# Reading the interface of a minibinder for a polyketide cyclase

The target is a polyketide cyclase from Arthrobacter, or possibly one domain of it.

Target sequence: MDSYGGRALICAAPETVWTVITDSSGYPEWDSGIAGPIGDIGHEQSIRVRPAGLARPVTVAVHRYGDDAMSWTFRLPGKLFKAVRTITVRAEHGKTRLVVRDDFTGPLRTLIQKHNPGLSRSADRFACGVRARAEKLS

The site combines strand residues Val58, Phe74 and Leu76, loops carrying Arg56, Pro77 through Leu80 and Pro107, and a helical surface from Leu108 to His115. The binder has 88 residues.

Starting design: LKFYDDFKAKLRGVDNMDDLVKALVEAFKELKSSGLGNKDNIKLLILIFYAGYRDNFGDDDDDDDDDDDDIEDFVEFMLDVLLDLFNR

A model of the two together, with the target as the first chain:
């Protein structure tokens, strides 16, 4: 398993941070590392996203854990590859701690990461983008 | 013709996932170097890889609850990966 992380301490309310992350229509207004349209980010929804550096959109499954955590899962058939992004938001001393982690598994993971080497930095790009957007809205 | 039969035979001889992936990459390189690396030939290679993977390492478990009818999406995804990785 290959794991990559992004973290941000954000000068905004946790509710504002969560709204930035879940507002699908707002994504073109900030740098998330996702190109083109993004589907409704709802619990147990499948959405189409195109990570920067990929020529085609991929389908991801969204699972929400209340109002402060969610996961995005992309998989190829037969356990050949799986990518899981975990997003957590929590209050921290008058600010908000955002943690984003990307976990890659399966035998094709090395080949796919060579194809898109930006995958190792995508969690950090997302976290930084959320911070910038949330602070502007505050 | 004989190339794909040889590839199928290699896939049957492989006992782990990492070697299966290596076999795919080596077969793709051979296909390209012989001047036969057009899209249709690469898609066939990927389909044979998936069939060999499923036959050797696939099972009837619920991991395939996802839409496995997306084999076309898998083939197109892997086509882009292989072409990009070995064009520049």
């Amino acid at each position: 398993m290959d794991s990559y992380g992004g973290r941000a301490l954000i000068c905004a309310a946790p509710e504002t941070v969560w709204t930035v992350i879940t507002d699908s229509s707002g994504y073109p207004e900030w740098d998330s590392g996702i190109a083109g349209p993004i589907g409704d980010i709802g619990h147990e929804q499948s959405i189409r996203v195109r990570p920067a550096g990929l020529a085609r959109p991929v389908t991801v499954a969204v699972h929400r854990y209340g109002d402060d955590a969610m996961s995005w899962t992309f998989r190829l058939p037969g356990k050949l590859f799986k990518a899981v992004r975990t997003i957590t938001v929590r209050a921290e001393h008058g600010k908000t701690r955002l943690v984003v982690r990307d976990d890659f598994t399966g035998p094709l993971r090395t080949l796919i990461q060579k194809h898109n080497p930006g995958l190792s930095r995508s969690a950090d790009r997302f976290a930084c983008g959320v911070r910038a957007r949330a602070e502007k809205l505050s | 013709l004989k190339f794909y039969d040889d590839f199928k035979a290699k896939l049957r001889g492989v006992d782990n996932m990492d070697d299966l992936v290596k076999a795919l990459v080596e077969a793709f390189k051979e296909l390209k170097s012989s001047g036969l690396g057009n899209k249709d030939n690469i898609k066939l290679l990927i389909l044979i890889f998936y069939a060999g993977y499923r036959d050797n390492f696939g099972d009837d478990d619920d991991d395939d609850d996802d839409d496995d009818d997306d084999i076309e999406d898998f083939v197109e995804f892997m086509l882009d990966v292989l072409l990009d990785l070995f064009n520049r």

All structures and binding effects described here are predicted, and none has been measured. Each round makes replacements in the binder and is compared with the working design, the best one so far.

## Helix 4 and its hydrophobic partners

Q: Phe77 rests against the target's Val58, Phe74, Leu76 and Ile112, and Val81 against its Leu111 and His115. What follows from Phe77 to Leu with Val81 to Leu?

A: The calculation strongly disfavors the pair. Leu77 gains the target's Leu54 but loses Ile112, Leu81 trades Leu111 for Ile112, and the binder's Asp84 loses its hydrogen bond to His115. Shape probably matters as well as hydrophobicity, though the two effects cannot be separated.

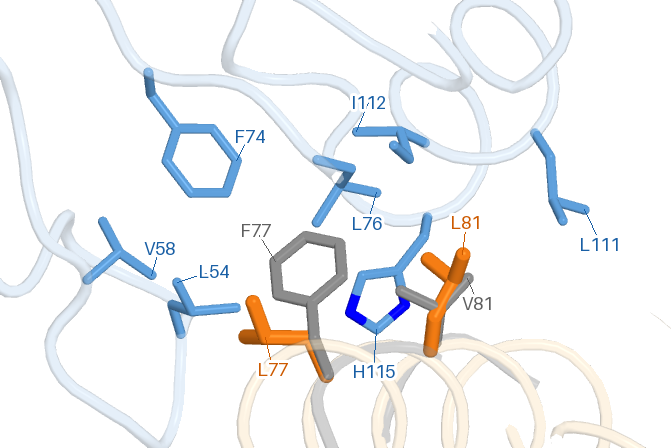
Phe77 to Leu and Val81 to Leu near the target's Phe74, Ile112 and His115, with old side chains gray, new ones orange and target residues blue. Each close-up shows one of several predicted models, with close polar atoms joined by dashes; a bond that most other predictions lack is treated as absent in the text.

Q: At the same hydrophobic contacts, what about Phe77 to Lys with Val81 to Pro?

A: These are also strongly disfavored, and the binder cannot be placed reliably. Lysine would bring charge into an oily patch and proline could disrupt the helix; either might be responsible.

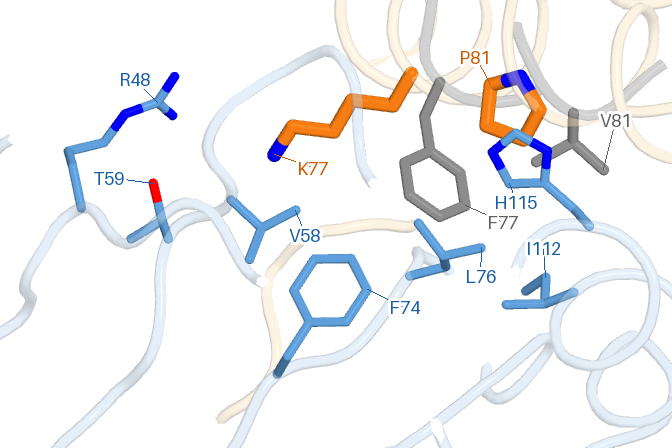
Phe77 to Lys and Val81 to Pro, overlaid on the earlier pose, near the target's Val58, Phe74 and His115.

Q: Leu82 only grazes the target's Leu111. How does Leu82 to Phe fare?

A: The calculation has no real preference. Phe82 settles against Leu111, but this extra contact apparently adds little.

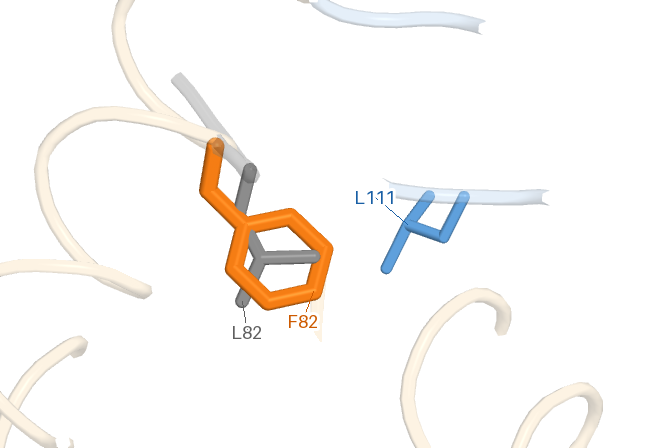
Leu82 to Phe beside the target's Leu111.

Q: Val81 lies against the target's Leu111 and His115. What does Val81 to Asn do?

A: It is heavily disfavored, and the binding geometry becomes uncertain. Asparagine is polar and a poor helix former, so this position likely needs a nonpolar side chain.

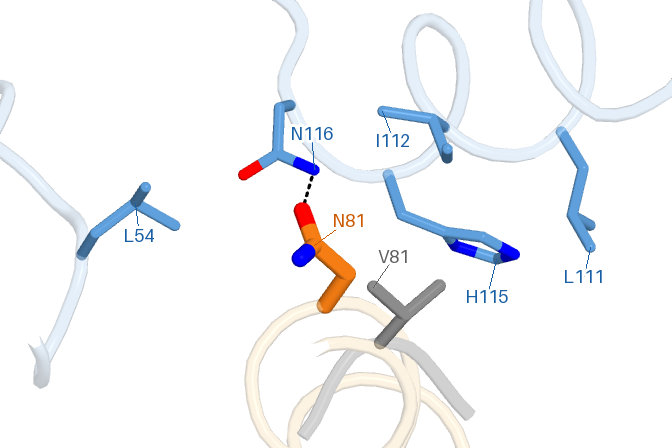
Val81 to Asn near the target's Leu111, Ile112 and His115.

## Around the target's loops and His115

Q: Tyr53, in helix 3, touches the target's Gly78 and Leu80 and hydrogen-bonds to the Gly78 backbone. What happens with Tyr53 to Phe?

A: The prediction hardly moves. Phe53 keeps the packing without the hydrogen bond, suggesting that the hydroxyl is dispensable.

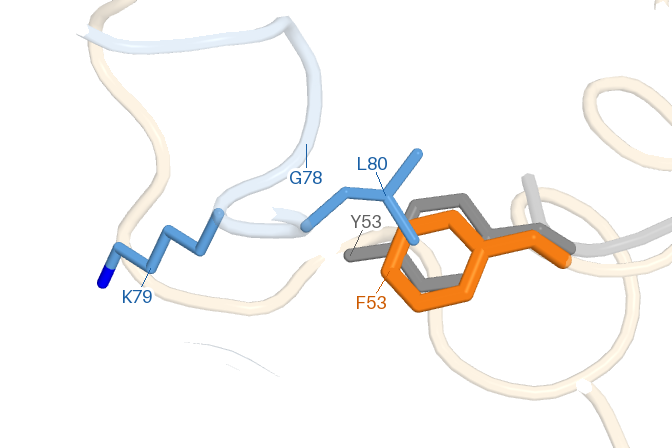
Tyr53 to Phe beside the target's Gly78, Lys79 and Leu80.

Q: Leu82 still sits at the fringe of the target's Leu111. How does Leu82 to Arg compare?

A: The calculation disfavors it by a wide margin. Arg82 finds no lasting partner, and the binder's Val81 and Asp84 lose hold of Leu111 and His115, respectively. Since phenylalanine is tolerated, charge here may unsettle the helix's hydrophobic face.

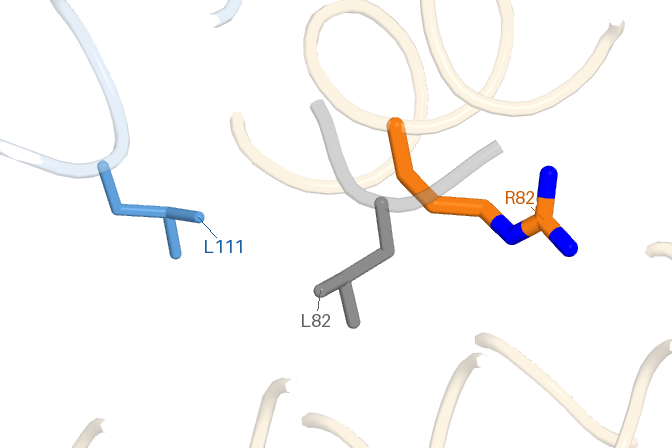
Leu82 to Arg near the target's Leu111.

Q: Glu76 forms a salt bridge with the target's Arg56, and Asp84 hydrogen-bonds to its His115. What comes of Glu76 to Phe with Asp84 to Glu?

A: Together they are disfavored. Phe76 touches Arg56 but cannot pair with its charge, while the longer Glu84 leaves His115 and merely brushes the target's Gly53. Either loss could contribute.

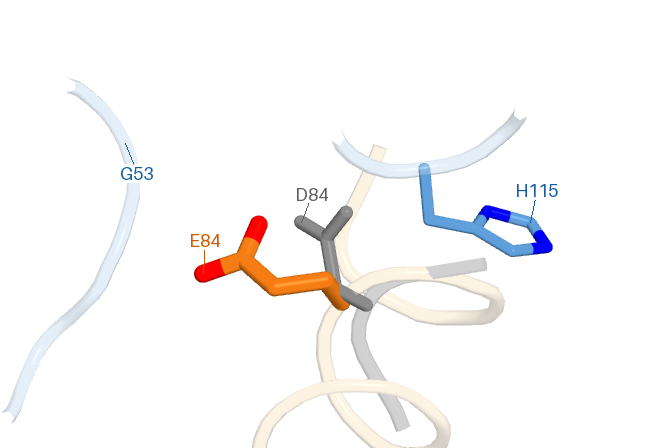
Asp84 to Glu with the target's Gly53 and His115.

Q: Ile71, in helix 4, makes marginal contact with the target's Pro77. What is the effect of Ile71 to Met?

A: It is neither favored nor disfavored. The flexible methionine reaches Pro77 more fully, but this contact seems peripheral.

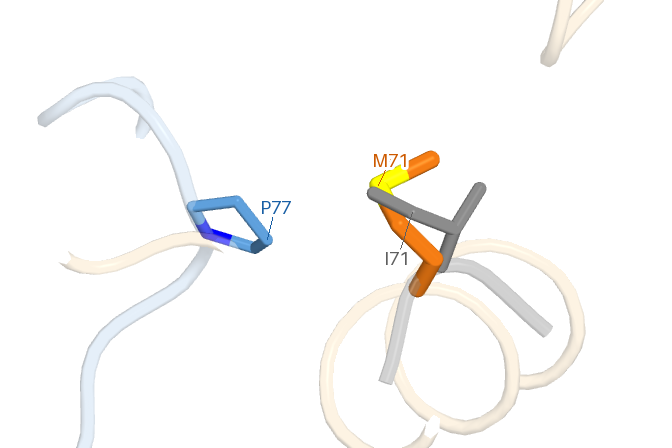
Ile71 to Met beside the target's Pro77.

Q: Tyr50, in helix 3, leans on the target's Pro77 and Leu80. Does Tyr50 to Phe change anything?

A: The two come out about level. Phe50 keeps the same partners, so the ring probably provides what matters.

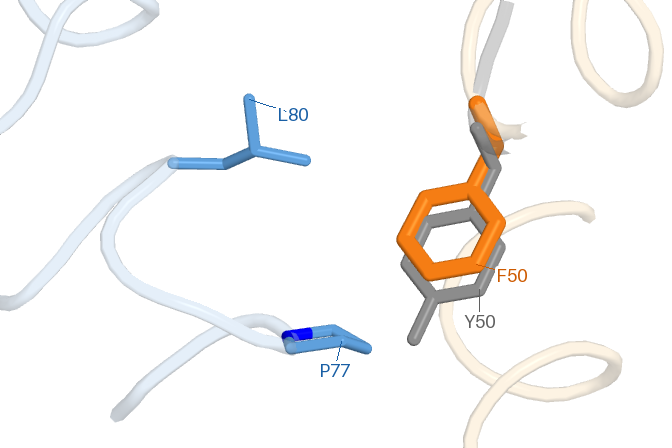
Tyr50 to Phe against the target's Pro77 and Leu80.

## Helix 2 and the rest of the binder

Q: Met17, at the start of helix 2, touches the target's Pro107. How does Met17 to Pro fare?

A: It is favored by the calculation and enters the working design. Pro17 keeps that contact, the binder's Asp62 gains a salt bridge with the target's Lys79, and the binder's Phe74 reaches the target's Leu108. Proline suits a helix's first turn and may steady the pose.

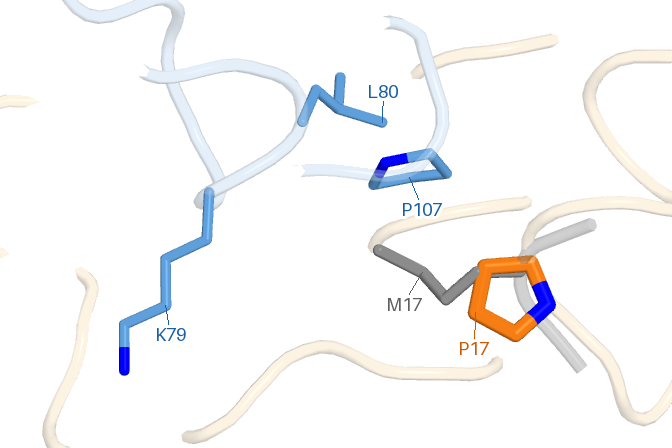
Met17 to Pro with the target's Pro107, Lys79 and Leu80.

Q: Neither Asp19 in helix 2 nor Phe86 in helix 4 has a lasting target contact. What about Asp19 to Glu with Phe86 to Tyr?

A: The calculation favors the pair, and both are carried forward. Neither new residue engages the target steadily, and the binder's Val25 and Val81 lose contact with its Leu111. The contacts do not explain this gain.

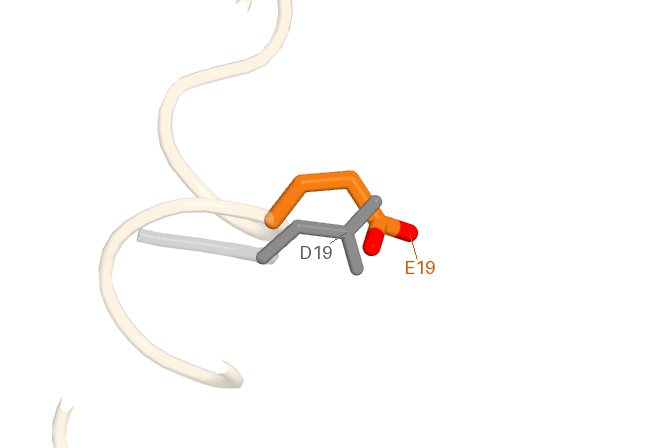
Asp19 to Glu, with no target residue near enough to draw.

## The hydrophobic patch and its rim

Q: Phe77 now contacts the target's Leu54, Val58, Phe74, Leu76 and Ile112, while Met78 meets its Leu108. What follows from Phe77 to Met with Met78 to Phe?

A: The exchange is disfavored. Met77 retains only Leu76, although Phe78 reaches both Leu108 and Leu111. A ring at the neighboring position apparently cannot make up for the vacated patch.

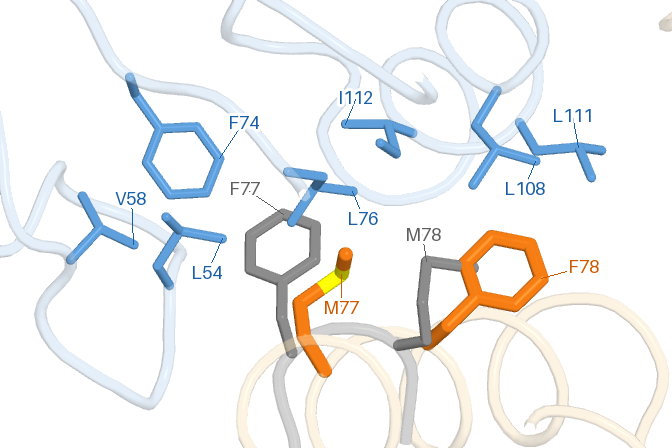
Phe77 to Met and Met78 to Phe among the target's Phe74, Leu76, Leu108 and Leu111.

Q: Tyr50 covers the target's Pro77 and Leu80, and Phe77 occupies its hydrophobic patch. What do Tyr50 to Ser and Phe77 to Val do?

A: The calculation disfavors them. Ser50 has no stable contact, Val77 only skims the target's Leu54, Val58 and Leu76, and the binder's Asp80 loses its salt bridge to Arg56. Both side chains are probably too small, though neither is tested alone.

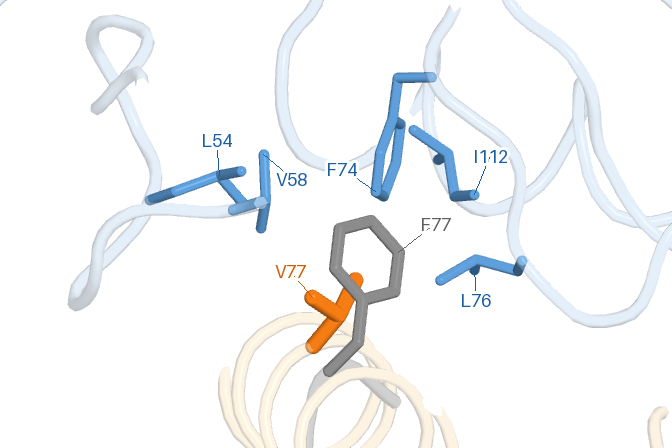
Phe77 to Val near the target's Leu54, Val58 and Leu76.

Q: Asp65, in a loop, has no regular partner, and Val81 touches the target's His115. How does Asp65 to Tyr with Val81 to Ile compare?

A: The result is essentially a tie. Tyr65 stays unengaged and Ile81 keeps His115, plausibly because isoleucine shares valine's nonpolar, beta-branched shape.

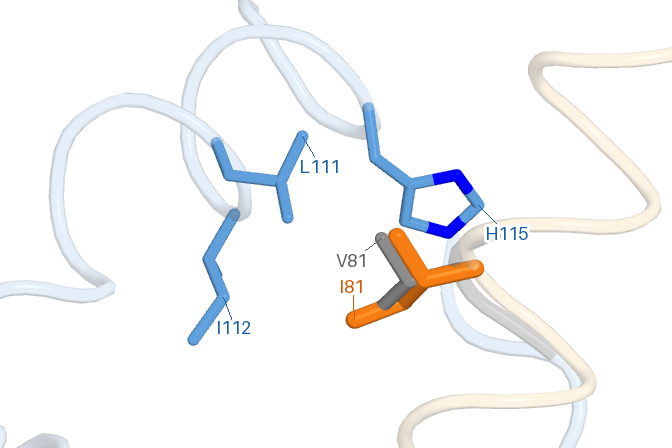
Val81 to Ile beside the target's Leu111, Ile112 and His115.

Q: Glu76 pairs with the target's Arg56, and Leu82 now rests on its Leu111. What happens with Glu76 to Met and Leu82 to Phe?

A: Neither version is preferred. Met76 lies along Arg56 without a salt bridge, and Phe82 keeps Leu111. That bridge thus seems expendable, which hints that the earlier setback came from Glu84 or the bulk of Phe76.

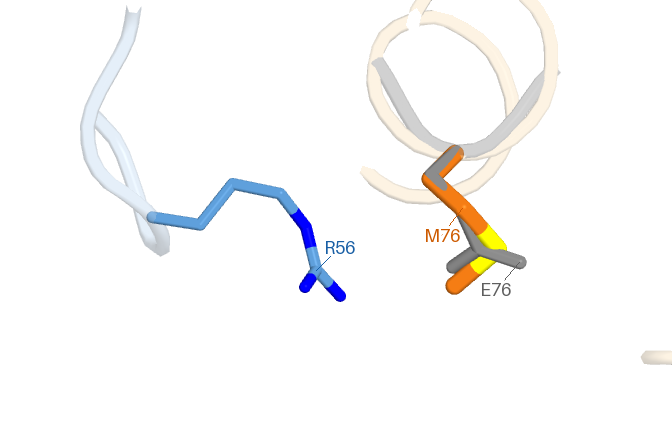
Glu76 to Met beside the target's Arg56.

## The edges of the site

Q: Asp70, in helix 4, grazes the target's Pro77, and the terminal Arg88 hydrogen-bonds to its His115 backbone. What comes of Asp70 to Val with Arg88 to Asn?

A: The calculation is largely indifferent. Val70 sits against Pro77, while Asn88 loses the bond. These changes may be minor or may cancel.

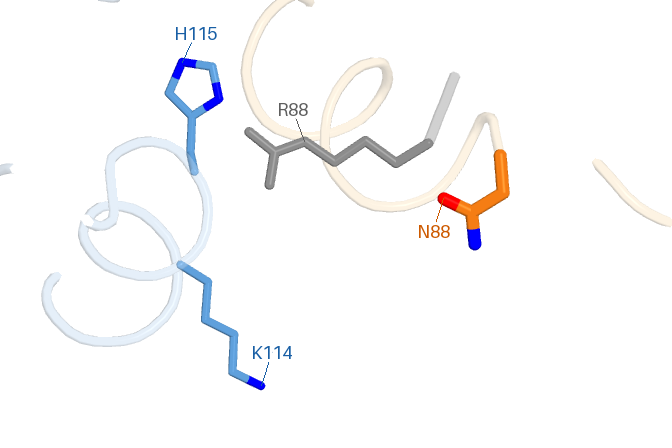
Arg88 to Asn near the target's Lys114 and His115.

Q: Asp18, in helix 2, just reaches the target's Pro107, while Ile48, in helix 3, makes no consistent contact. What about Asp18 to Glu with Ile48 to Val?

A: Little changes. Glu18 meets Pro107 and forms a salt bridge with the target's Arg109, while Val48 stays uninvolved. An exposed charge pair may gain little in competition with water.

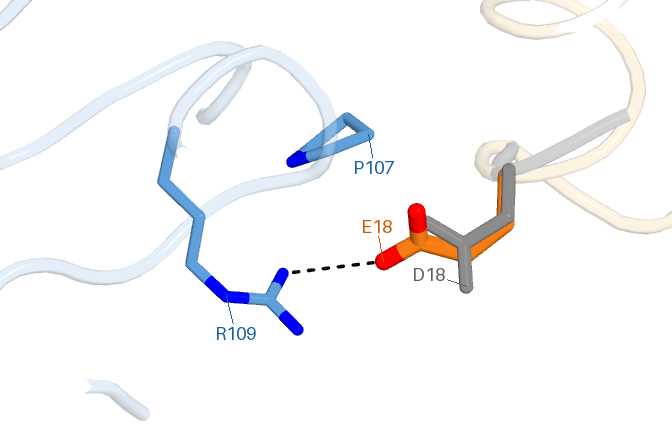
Asp18 to Glu with the target's Pro107 and Arg109.

Q: Asp70 remains at the margin of the target's Pro77. How does Asp70 to Glu fare?

A: It is about even with the working design. The longer side chain reaches Pro77, but added contact there again appears to count for little.

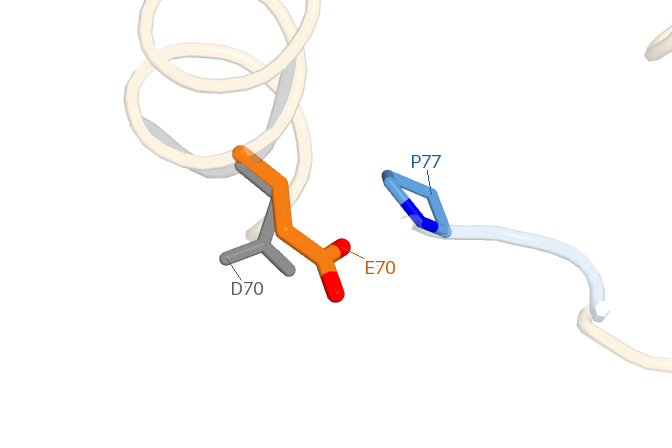
Asp70 to Glu beside the target's Pro77.

Q: Leu85, in helix 4, contacts the target's Leu111, Lys114 and His115. What does Leu85 to Ile do?

A: The replacement is disfavored by the calculation. Ile85 keeps Leu111 and His115 but misses Lys114. Branching nearer the backbone probably shortens its reach and suits the helix less well.

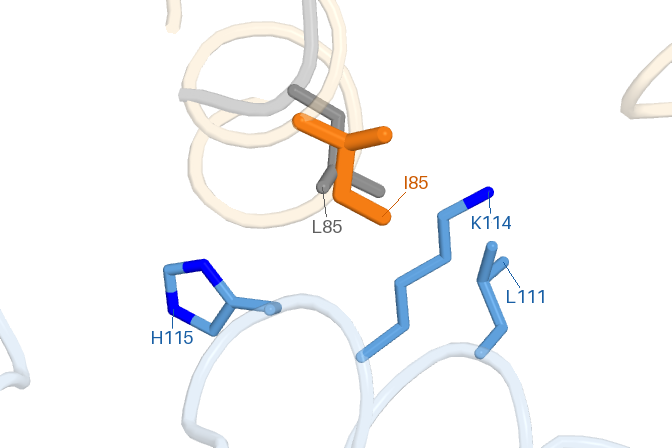
Leu85 to Ile against the target's Leu111, Lys114 and His115.

## The interface as a whole

The best design carries Met17 to Pro, Asp19 to Glu and Phe86 to Tyr. The calculation strongly favors it over the start and models its interface with confidence.

Final design: LKFYDDFKAKLRGVDNPDELVKALVEAFKELKSSGLGNKDNIKLLILIFYAGYRDNFGDDDDDDDDDDDDIEDFVEFMLDVLLDLYNR

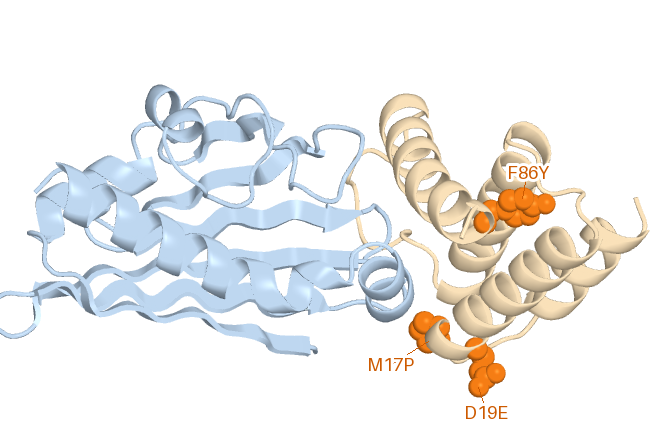
The final complex, with the target pale blue, the binder pale orange and side chains that differ from the start as orange spheres.

The predictions favor a hydrophobic face on helix 4. The binder's Phe77 spans the target's Leu54, Val58, Phe74, Leu76 and Ile112, and every variant lacking it is disfavored, though each carries another replacement too. Position 81 suits valine or isoleucine, position 82 leucine or phenylalanine, and position 85 leucine. The binder's Asp84 at the target's His115 and Asp80 at its Arg56 look worth keeping, although neither is tested alone.

Elsewhere, the predictions accept tyrosine or phenylalanine at binder positions 50 and 53, against the target's Pro77 to Leu80 loop, and favor proline at 17, beside its Pro107. Glu19 and Tyr86 are favored as a pair without steady target contact. The calculations argue against shrinking the ring at 77, placing asparagine at 81 or arginine at 82, and using isoleucine at 85, while extra contacts at the rim bring no clear predicted gain.